# Editing a minibinder against a nuclear transport factor 2 family protein

The target is a nuclear transport factor 2 family protein from a Flavobacteriales bacterium.

Target sequence: MRAPHYLLLAVIWGCEPPVDEPVTDEVEIAVKGVLDAQRYAWNSGDINGFMASYAKDVCFISPSGTTCGREEVKENYRRKYPDKARMGRLEFDVSEVLALDAQHAWCTGTWTLHRTDDTLTGGFTLLWGMEQGKWSILRDHTY

Starting binder sequence: QESAEELANASLETLSGRLAYVEYNAPEDGDTTKFAADVRRKLLKRIPLSEKQKKTLADIVGSL

Predicted complex (target, then binder):
Amino acid sequence: MRAPHYLLLAVIWGCEPPVDEPVTDEVEIAVKGVLDAQRYAWNSGDINGFMASYAKDVCFISPSGTTCGREEVKENYRRKYPDKARMGRLEFDVSEVLALDAQHAWCTGTWTLHRTDDTLTGGFTLLWGMEQGKWSILRDHTY
Amino acid sequence: QESAEELANASLETLSGRLAYVEYNAPEDGDTTKFAADVRRKLLKRIPLSEKQKKTLADIVGSL
């Protein structure tokens, strides 16, 4: 090997990607899968299951302000959606999943909430982080 | 509730979602959580599942 010592330094950094590095479609499928788990939990009336995809220290950002902490965000959801009638039927339409690096992704899309007396819609932007093989929402901007 | 045939026809995204639900919501360090995480990792990397894994997957998803 005639390569300069810089190649050795790259190996020493300890942040070497896995042998089968994640590609954009692999990250997209993983993130969309977690979003589908959230949709399934919501549509089953399971707010605890819906919240499981949020990081413990998530921040939820909306026009009414910012709330940080998974438990605090959960309390806001329980207050706004106290029963299955108010929770309705949730759908997501993912517009983009962009791998930022091996452990971070950016996800945008729209949500629709079907209820007996109305239909609500809005958008979302999600920053995802991967820790210990598990993707979680770090920042949720919902509008 | 879902049969092995329904699971065989489910999209990769749908299977990944059902396994993610189990992984994120089952008791930590339980056998079911470890199985869901392992199978989901294999599906995302397009690694084939064994027949035993397919049967266990059908049982877990069918209990949802």
């Amino acid at each position: 090997m005639r390569a300069p010592h810089y190649l050795l330094l790259a190996v020493i950094w300890g942040c070497e990607p896995p042998v089968d590095e994640p590609v954009t479609d692999e990250v997209e499928i993983a993130v969309k899968g977690v979003l589908d788990a959230q949709r399934y939990a919501w549509n089953s009336g399971d707010i605890n299951g819906f919240m499981a995809s949020y990081a413990k220290d998530v921040c939820f950002i909306s026009p009414s302000g910012t709330t940080c902490g998974r438990e605090e965000v959960k309390e806001n959801y329980r207050r706004k959606y106290p029963d299955k009638a108010r929770m309705g039927r949730l759908e997501f339409d993912v517009s983009e999943v962009l791998a930022l690096d091996a452990q971070h992704a950016w996800c945008t899309g729209t949500w629709t909430l079907h209820r007996t007396d109305d239909t609500l819609t809005g958008g979302f932007t999600l920053l995802w982080g991967m820790e210990q093989g598990k993707w979680s929402i770090l920042r949720d901007h919902t509008y | 509730q879902e049969s092995a045939e329904e699971l065989a026809n489910a999209s990769l995204e749908t299977l990944s979602g059902r396994l993610a639900y189990v992984e994120y919501n089952a008791p930590e360090d339980g056998d079911t959580t470890k199985f869901a995480a392992d199978v989901r990792r294999k599906l995302l990397k397009r690694i084939p599942l064994s027949e035993k894994q397919k049967k266990t997957l059908a049982d877990i998803v069918g209990s949802l």

Every structure and binding outcome described here is a computational prediction, not a measurement.

## Design 1: leucine in place of Arg40

The starting binder is the first incumbent, and its Arg40, in helix 3, hydrogen-bonds to the backbone of target Ala30. With leucine there, the modelled interface deteriorates sharply, and the edit is dropped. No reliable bound arrangement is predicted. Leucine's side chain cannot donate a hydrogen bond, though the lost charge or reach could also be responsible.

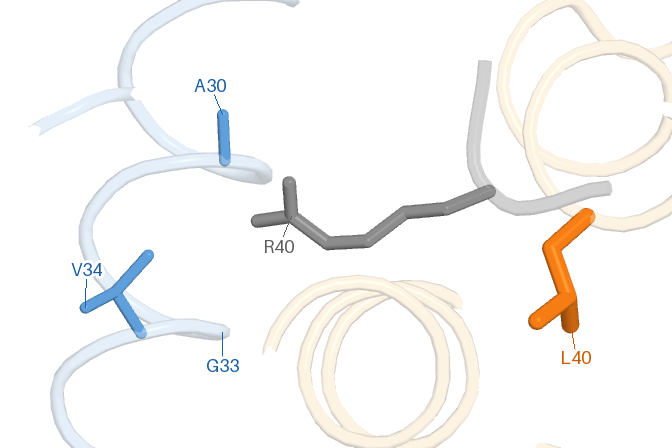
Leucine in place of Arg40 near target Ala30, Gly33 and Val34, with the old side chain gray, the new one orange and target residues blue. In every panel, a dashed line is a polar contact in that particular model; a bond that most other predictions lack is treated as absent in the text.

## Design 2: leucine in place of Glu23

Binder Glu23, in helix 2, only grazes target Gly133 and Lys134. The edit makes the modelled interface much worse, so glutamate stays. The binder no longer has a dependable position on the target, a result that such light contacts do not explain.

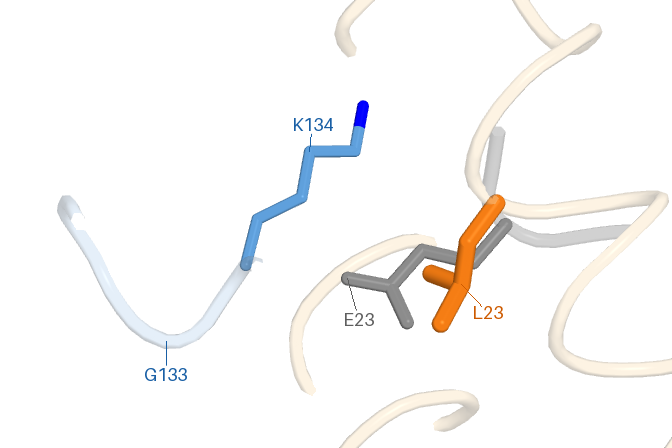
Leucine in place of Glu23, beside target Gly133 and Lys134.

## Design 3: phenylalanine in place of Tyr24

Tyr24, in binder helix 2, rests against target Val34, Ala52, Ser53, Lys134 and Trp135, and hydrogen-bonds to the Trp135 backbone. The modelled interface improves greatly, and this design becomes the incumbent.

Phe24 gives up the contacts with Trp135 but keeps the others. Elsewhere, binder Arg18 and Val61 now pack against target Tyr40, while binder Glu13 comes near the like-charged target Asp36. Burying a hydroxyl means stripping away its water, and the hydrogen bond may not have repaid that cost. The added packing around Tyr40 may also help.

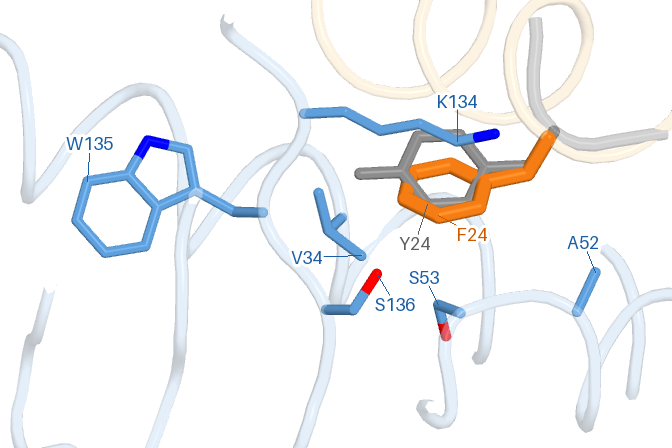
Phenylalanine in place of Tyr24, among target Val34, Ala52, Ser53, Lys134 and Trp135.

## Design 4: tryptophan in place of Glu23

In the incumbent, binder Glu23 just brushes target Lys134. The modelled interface is essentially unchanged, and the edit is not kept. Trp23 lies against target Gly133 and Lys134 for no evident gain. Its tolerance suggests that a negative charge is not essential here, at least alongside Phe24.

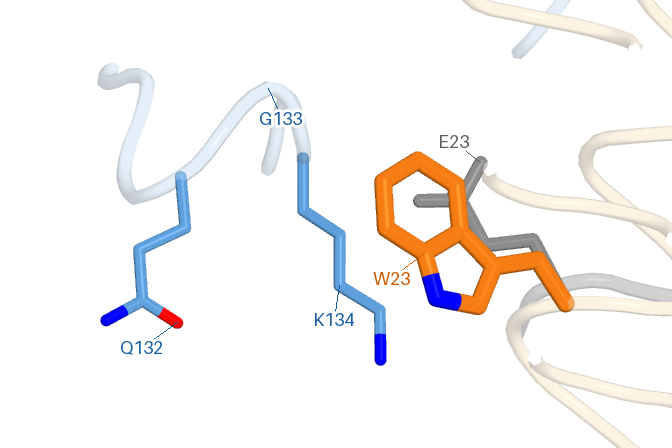
Tryptophan in place of Glu23, with target Gln132, Gly133 and Lys134.

## Design 5: glutamate in place of Gln1

Gln1, at the binder's N-terminus, has no lasting contact with the target. The modelled interface holds about level, and the incumbent stands. Glutamate finds no steady partner either, which probably explains why the added charge matters so little.

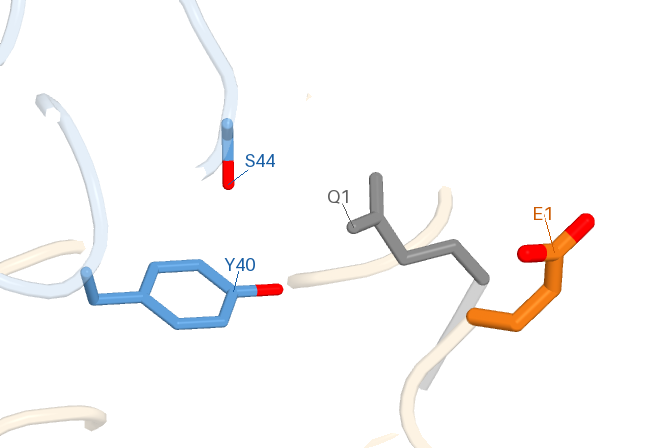
Glutamate in place of Gln1, shown with target Tyr40 and Ser44.

## Design 6: arginine in place of Gly17

Gly17, in binder helix 2, lightly touches Gly33, Asp36 and Ala37 on a target helix. A large deterioration of the modelled interface follows, and glycine is retained. The prediction yields no trustworthy complex. A likely reason is that the helices approach too closely here to admit a side chain.

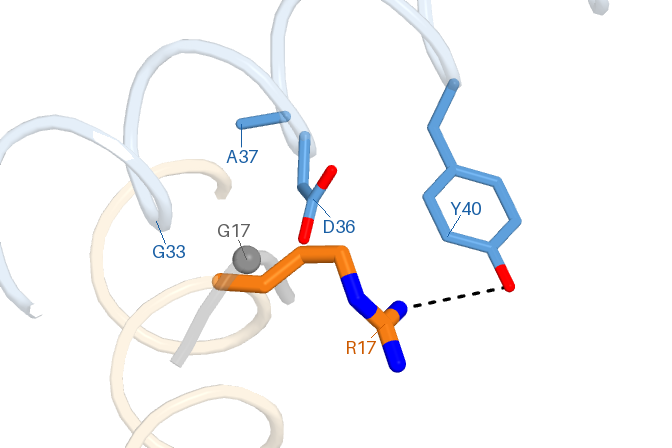
Arginine in place of Gly17, with target Gly33, Asp36, Ala37 and Tyr40.

## Design 7: alanine in place of Gly17

This edit adds a methyl group where binder Gly17 skims target Gly33, Asp36 and Ala37. The modelled interface again deteriorates severely, and the incumbent remains. No convincing binding mode emerges. Alanine normally suits a helix better than glycine does, so the result points to a lack of room.

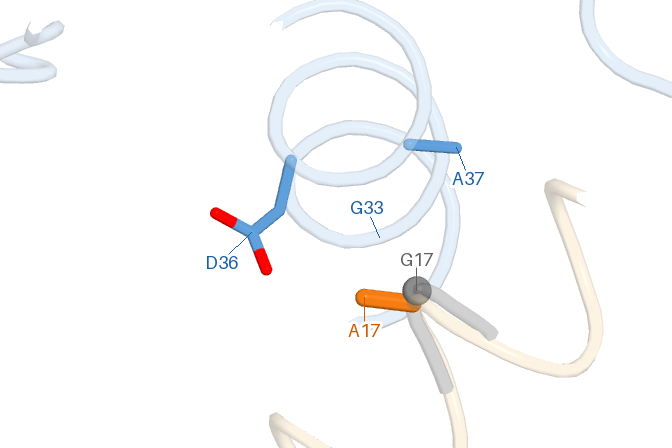
Alanine in place of Gly17, with target Gly33, Asp36 and Ala37.

## Design 8: aspartate in place of Asn25

Binder Asn25, in helix 2, makes faint contact with target Asn48, Gly49 and Ala52. Aspartate leaves the modelled interface far poorer and is discarded. The binder's placement becomes uncertain. Aspartate has nearly the same shape, so the neutral amide may matter, although no specific hydrogen bond to the target supports that idea.

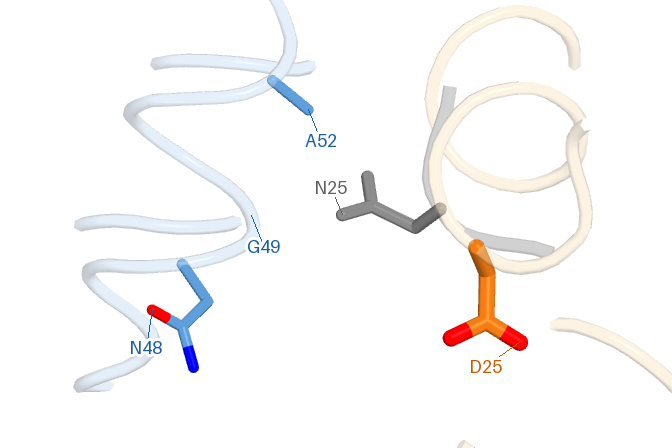
Aspartate in place of Asn25, near target Asn48, Gly49 and Ala52.

## Design 9: asparagine in place of Thr14

Thr14, in binder helix 2, only just reaches target Asp36. The modelled interface deteriorates steeply, so threonine stays. There is no dependable complex to inspect, and the original contact is too slight to account for the loss.

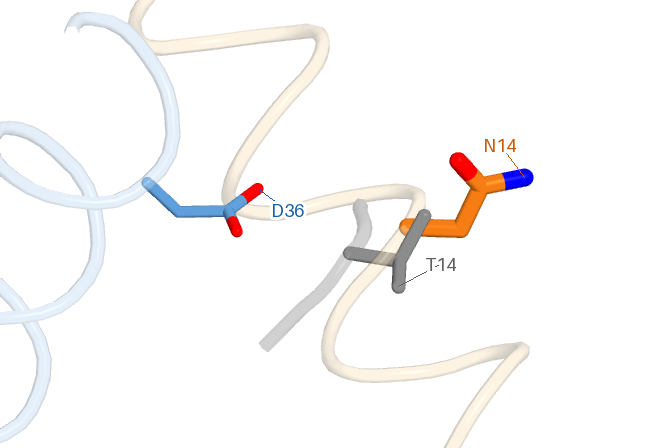
Asparagine in place of Thr14, laid onto the incumbent's pose beside target Asp36.

## Design 10: arginine in place of Tyr21

From helix 2, binder Tyr21 packs against target Ala37, Tyr40 and Ala41 and hydrogen-bonds to Asp46 in a target loop. With arginine, the modelled interface deteriorates heavily, and the edit is rejected. The binder cannot be placed reliably. Arginine could in principle pair with Asp46, but its flexible chain is probably a poor substitute for an aromatic ring on this largely nonpolar patch.

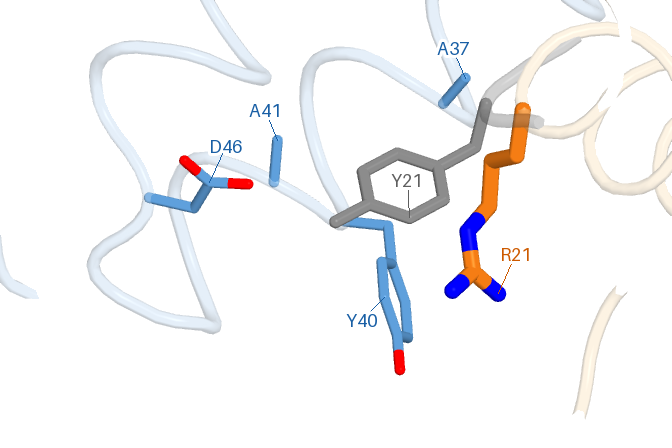
Arginine in place of Tyr21, with target Ala37, Tyr40, Ala41 and Asp46.

## Design 11: serine in place of Asn25

A shorter, neutral side chain goes where binder Asn25 grazes target Asn48, Gly49 and Ala52. The result is a much worse modelled interface, and asparagine is kept. As with aspartate, no clear docking is predicted. Added charge cannot explain both results, which suggests that the amide itself is useful.

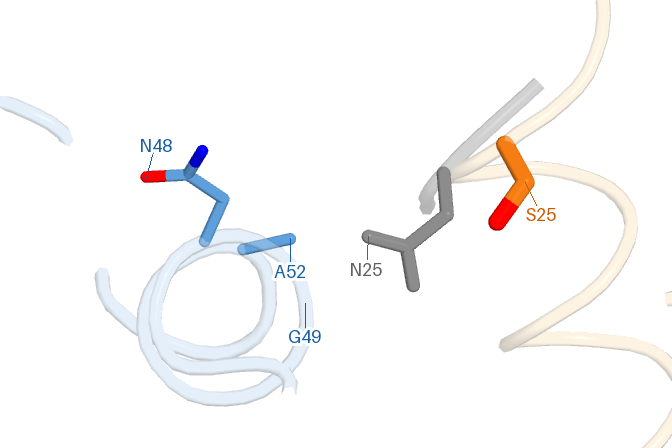
Serine in place of Asn25, near target Asn48, Gly49 and Ala52.

## Design 12: arginine in place of Glu2

This edit reverses the charge of binder Glu2, a helix 1 residue in marginal contact with target Tyr40. The modelled interface deteriorates greatly, and the incumbent holds. How the chains meet is now uncertain, and the old contact offers no explanation.

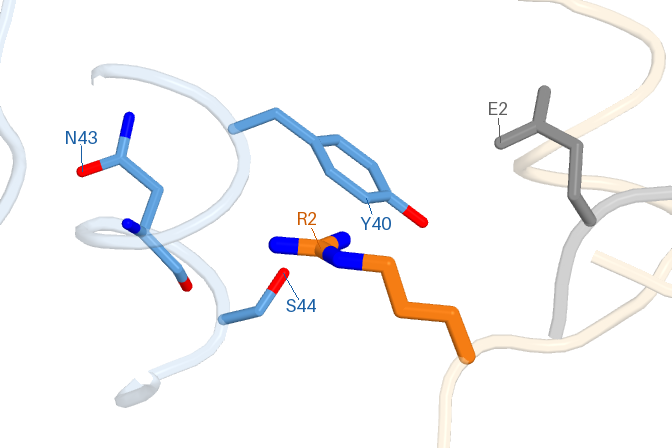
Arginine in place of Glu2, overlaid on the incumbent's pose with target Tyr40, Asn43 and Ser44.

## Design 13: glutamine in place of Glu2

Glutamine neutralizes binder Glu2, which brushes target Tyr40, while preserving its size. Here too the modelled interface deteriorates sharply, and the edit is dropped. No credible complex is predicted. Both edits at this position remove a negative charge, which might support the binder's own fold, as acidic residues often do near the start of a helix.

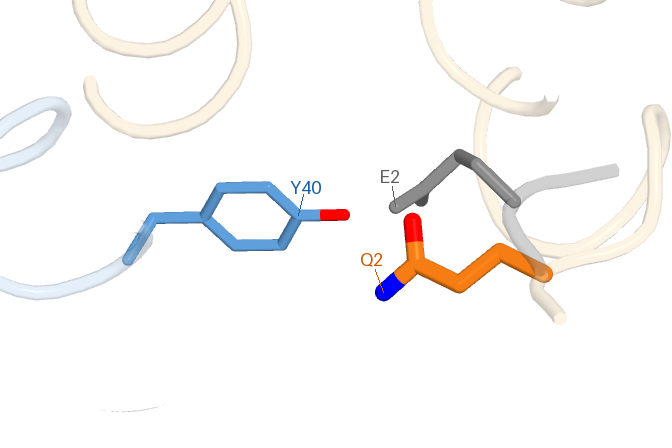
Glutamine in place of Glu2, overlaid on the incumbent's pose with target Tyr40.

## Design 14: alanine in place of Ser16

Ser16, in binder helix 2, sits lightly against target Ile29 and Gly33. The modelled interface improves, and Ala16 joins Phe24 in the new incumbent.

Alanine makes the same light contacts, and the differences appear in binder helix 3. Binder Arg40 moves its hydrogen bond from the backbone of target Ala30 to that of Gly133. Binder Arg41 now packs against target Gly133 and hydrogen-bonds to the backbone of target Gln132. Alanine's preference for helices may subtly alter how the binder sits, but the local contacts do not establish a cause.

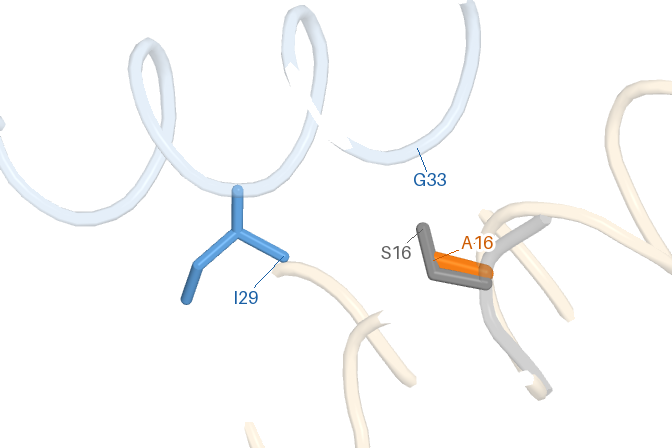
Alanine in place of Ser16, beside target Ile29 and Gly33.

## Design 15: glutamate in place of Gly17

An acidic side chain goes in at binder Gly17, which still skims target Gly33, Asp36 and Ala37. The modelled interface suffers a large deterioration, so glycine stays. The prediction finds no secure placement. Repulsion from target Asp36 could contribute, but crowding is the simplest explanation that covers arginine, alanine and glutamate alike.

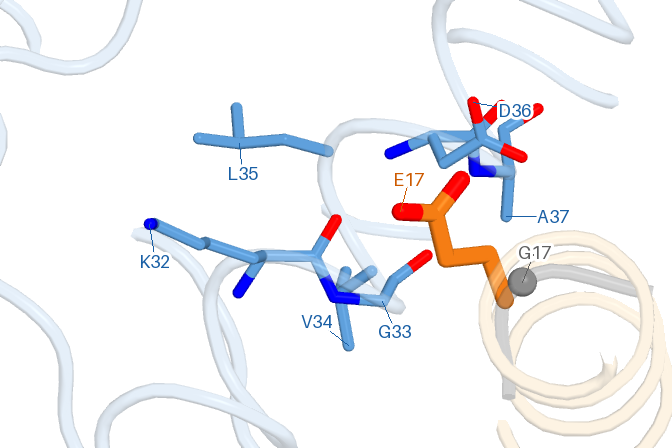
Glutamate in place of Gly17, laid onto the incumbent's pose with target Lys32 through Ala37.

## Design 16: isoleucine in place of Glu51

Glu51, in binder helix 4, makes no persistent contact with the target. With isoleucine the modelled interface improves, and the edit is carried forward alongside Ala16 and Phe24.

Ile51 does not engage the target either. Binder Glu23 gains a backbone hydrogen bond to target Lys134, and binder Arg46 settles against target Ile29. Packing is lost between binder Glu13 and target Lys32 and between binder Tyr21 and target Ala37, and binder Arg40 loses its bond to target Gly133. The benefit is presumably indirect, and this mixed exchange does not clearly explain it.

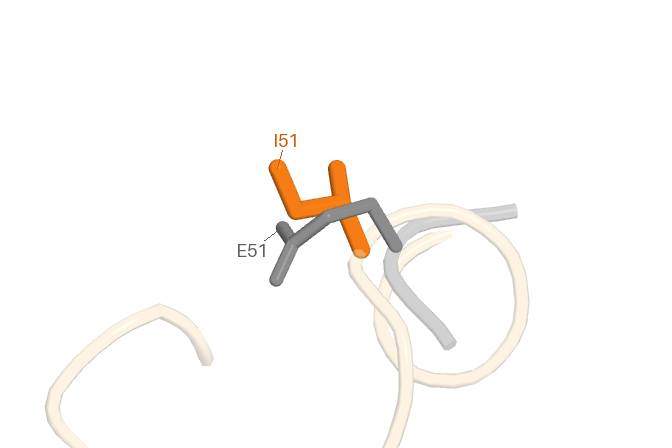
Isoleucine in place of Glu51, with no target residue near enough to draw.

## Design 17: phenylalanine in place of Arg18

Arg18, in binder helix 2, forms a salt bridge with target Asp36 and lies against target Tyr40, close to the like-charged target Arg39. The modelled interface deteriorates, and arginine is retained.

Phe18 makes no steady target contact, although binder Tyr21 regains target Ala37 and binder Arg40 packs against target Gly133. Losing the salt bridge and the Tyr40 contact apparently outweighs any relief from charge repulsion.

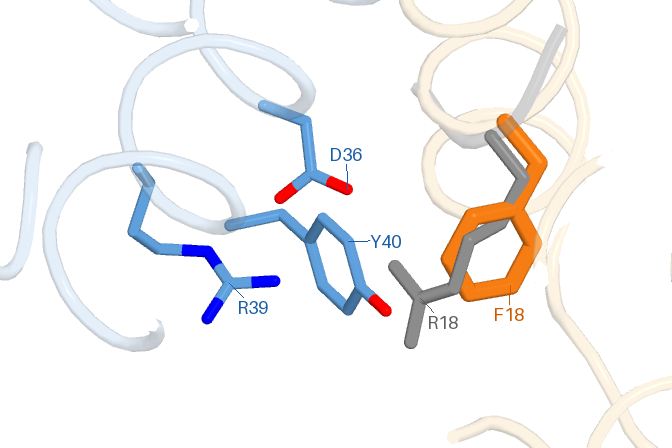
Phenylalanine in place of Arg18, with target Asp36, Arg39 and Tyr40.

## Design 18: serine in place of Ala16

Binder Ala16, in light contact with target Ile29 and Gly33, returns to serine, now with Ile51 present. The modelled interface stays about the same, and the incumbent keeps alanine.

Ser16 hydrogen-bonds to the backbone of target Ile29, and binder Glu13 again packs against target Lys32. These contacts may offset serine's weaker helix preference, so alanine's earlier advantage seems to depend on the rest of the sequence.

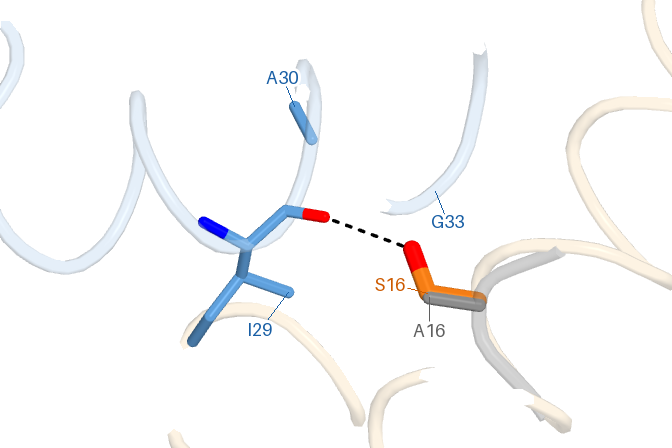
Serine in place of Ala16, with target Ile29, Ala30 and Gly33.

## The final design and what the target favors

The best design overall is design 16, with phenylalanine in place of Tyr24, alanine in place of Ser16 and isoleucine in place of Glu51. Its modelled interface is well defined and far better than the starting one.

Final binder sequence: QESAEELANASLETLAGRLAYVEFNAPEDGDTTKFAADVRRKLLKRIPLSIKQKKTLADIVGSL

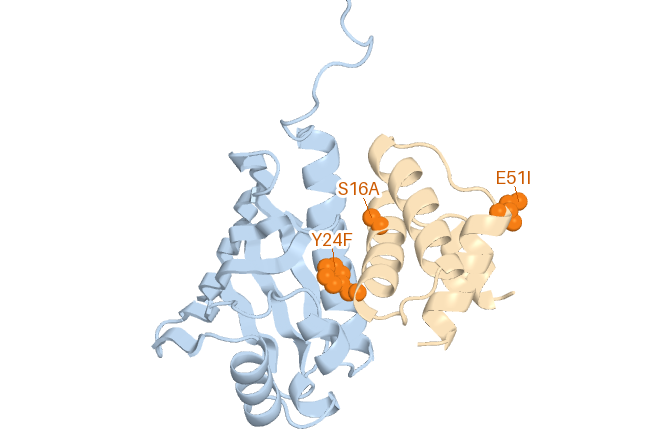
The whole final complex, with the target pale blue, the binder pale orange and the side chains that differ from the start as orange spheres.

The predictions favor an interface built around binder helix 2. Position 24 does better with phenylalanine than tyrosine against target Val34, Ala52, Ser53 and Lys134. Position 21 suits tyrosine, which both packs against target Tyr40 and Ala41 and hydrogen-bonds to target Asp46. Position 18 suits arginine, which reaches target Asp36 and Tyr40. Position 17 favors glycine, apparently because even a methyl group crowds the target helix.

Other modelled contacts surround this core, though no edit tests them. Binder Leu12 and Leu44 cover target Ile29, binder Ala20 meets target Val34, and binder Val61 meets target Tyr40. Binder Lys45 and Arg46 form salt bridges with target Glu26 and Asp25, respectively. Among the other edited positions, isoleucine is favored over glutamate at binder position 51, and with it present, position 16 accepts alanine or serine.

The predictions argue against adding a side chain at binder position 17, putting arginine at 21 or phenylalanine at 18, and, in the starting sequence, putting leucine at 23 or 40. They also favor keeping binder Glu2, Thr14 and Asn25: these residues hardly touch the target, yet every replacement tried makes the modelled interface much worse.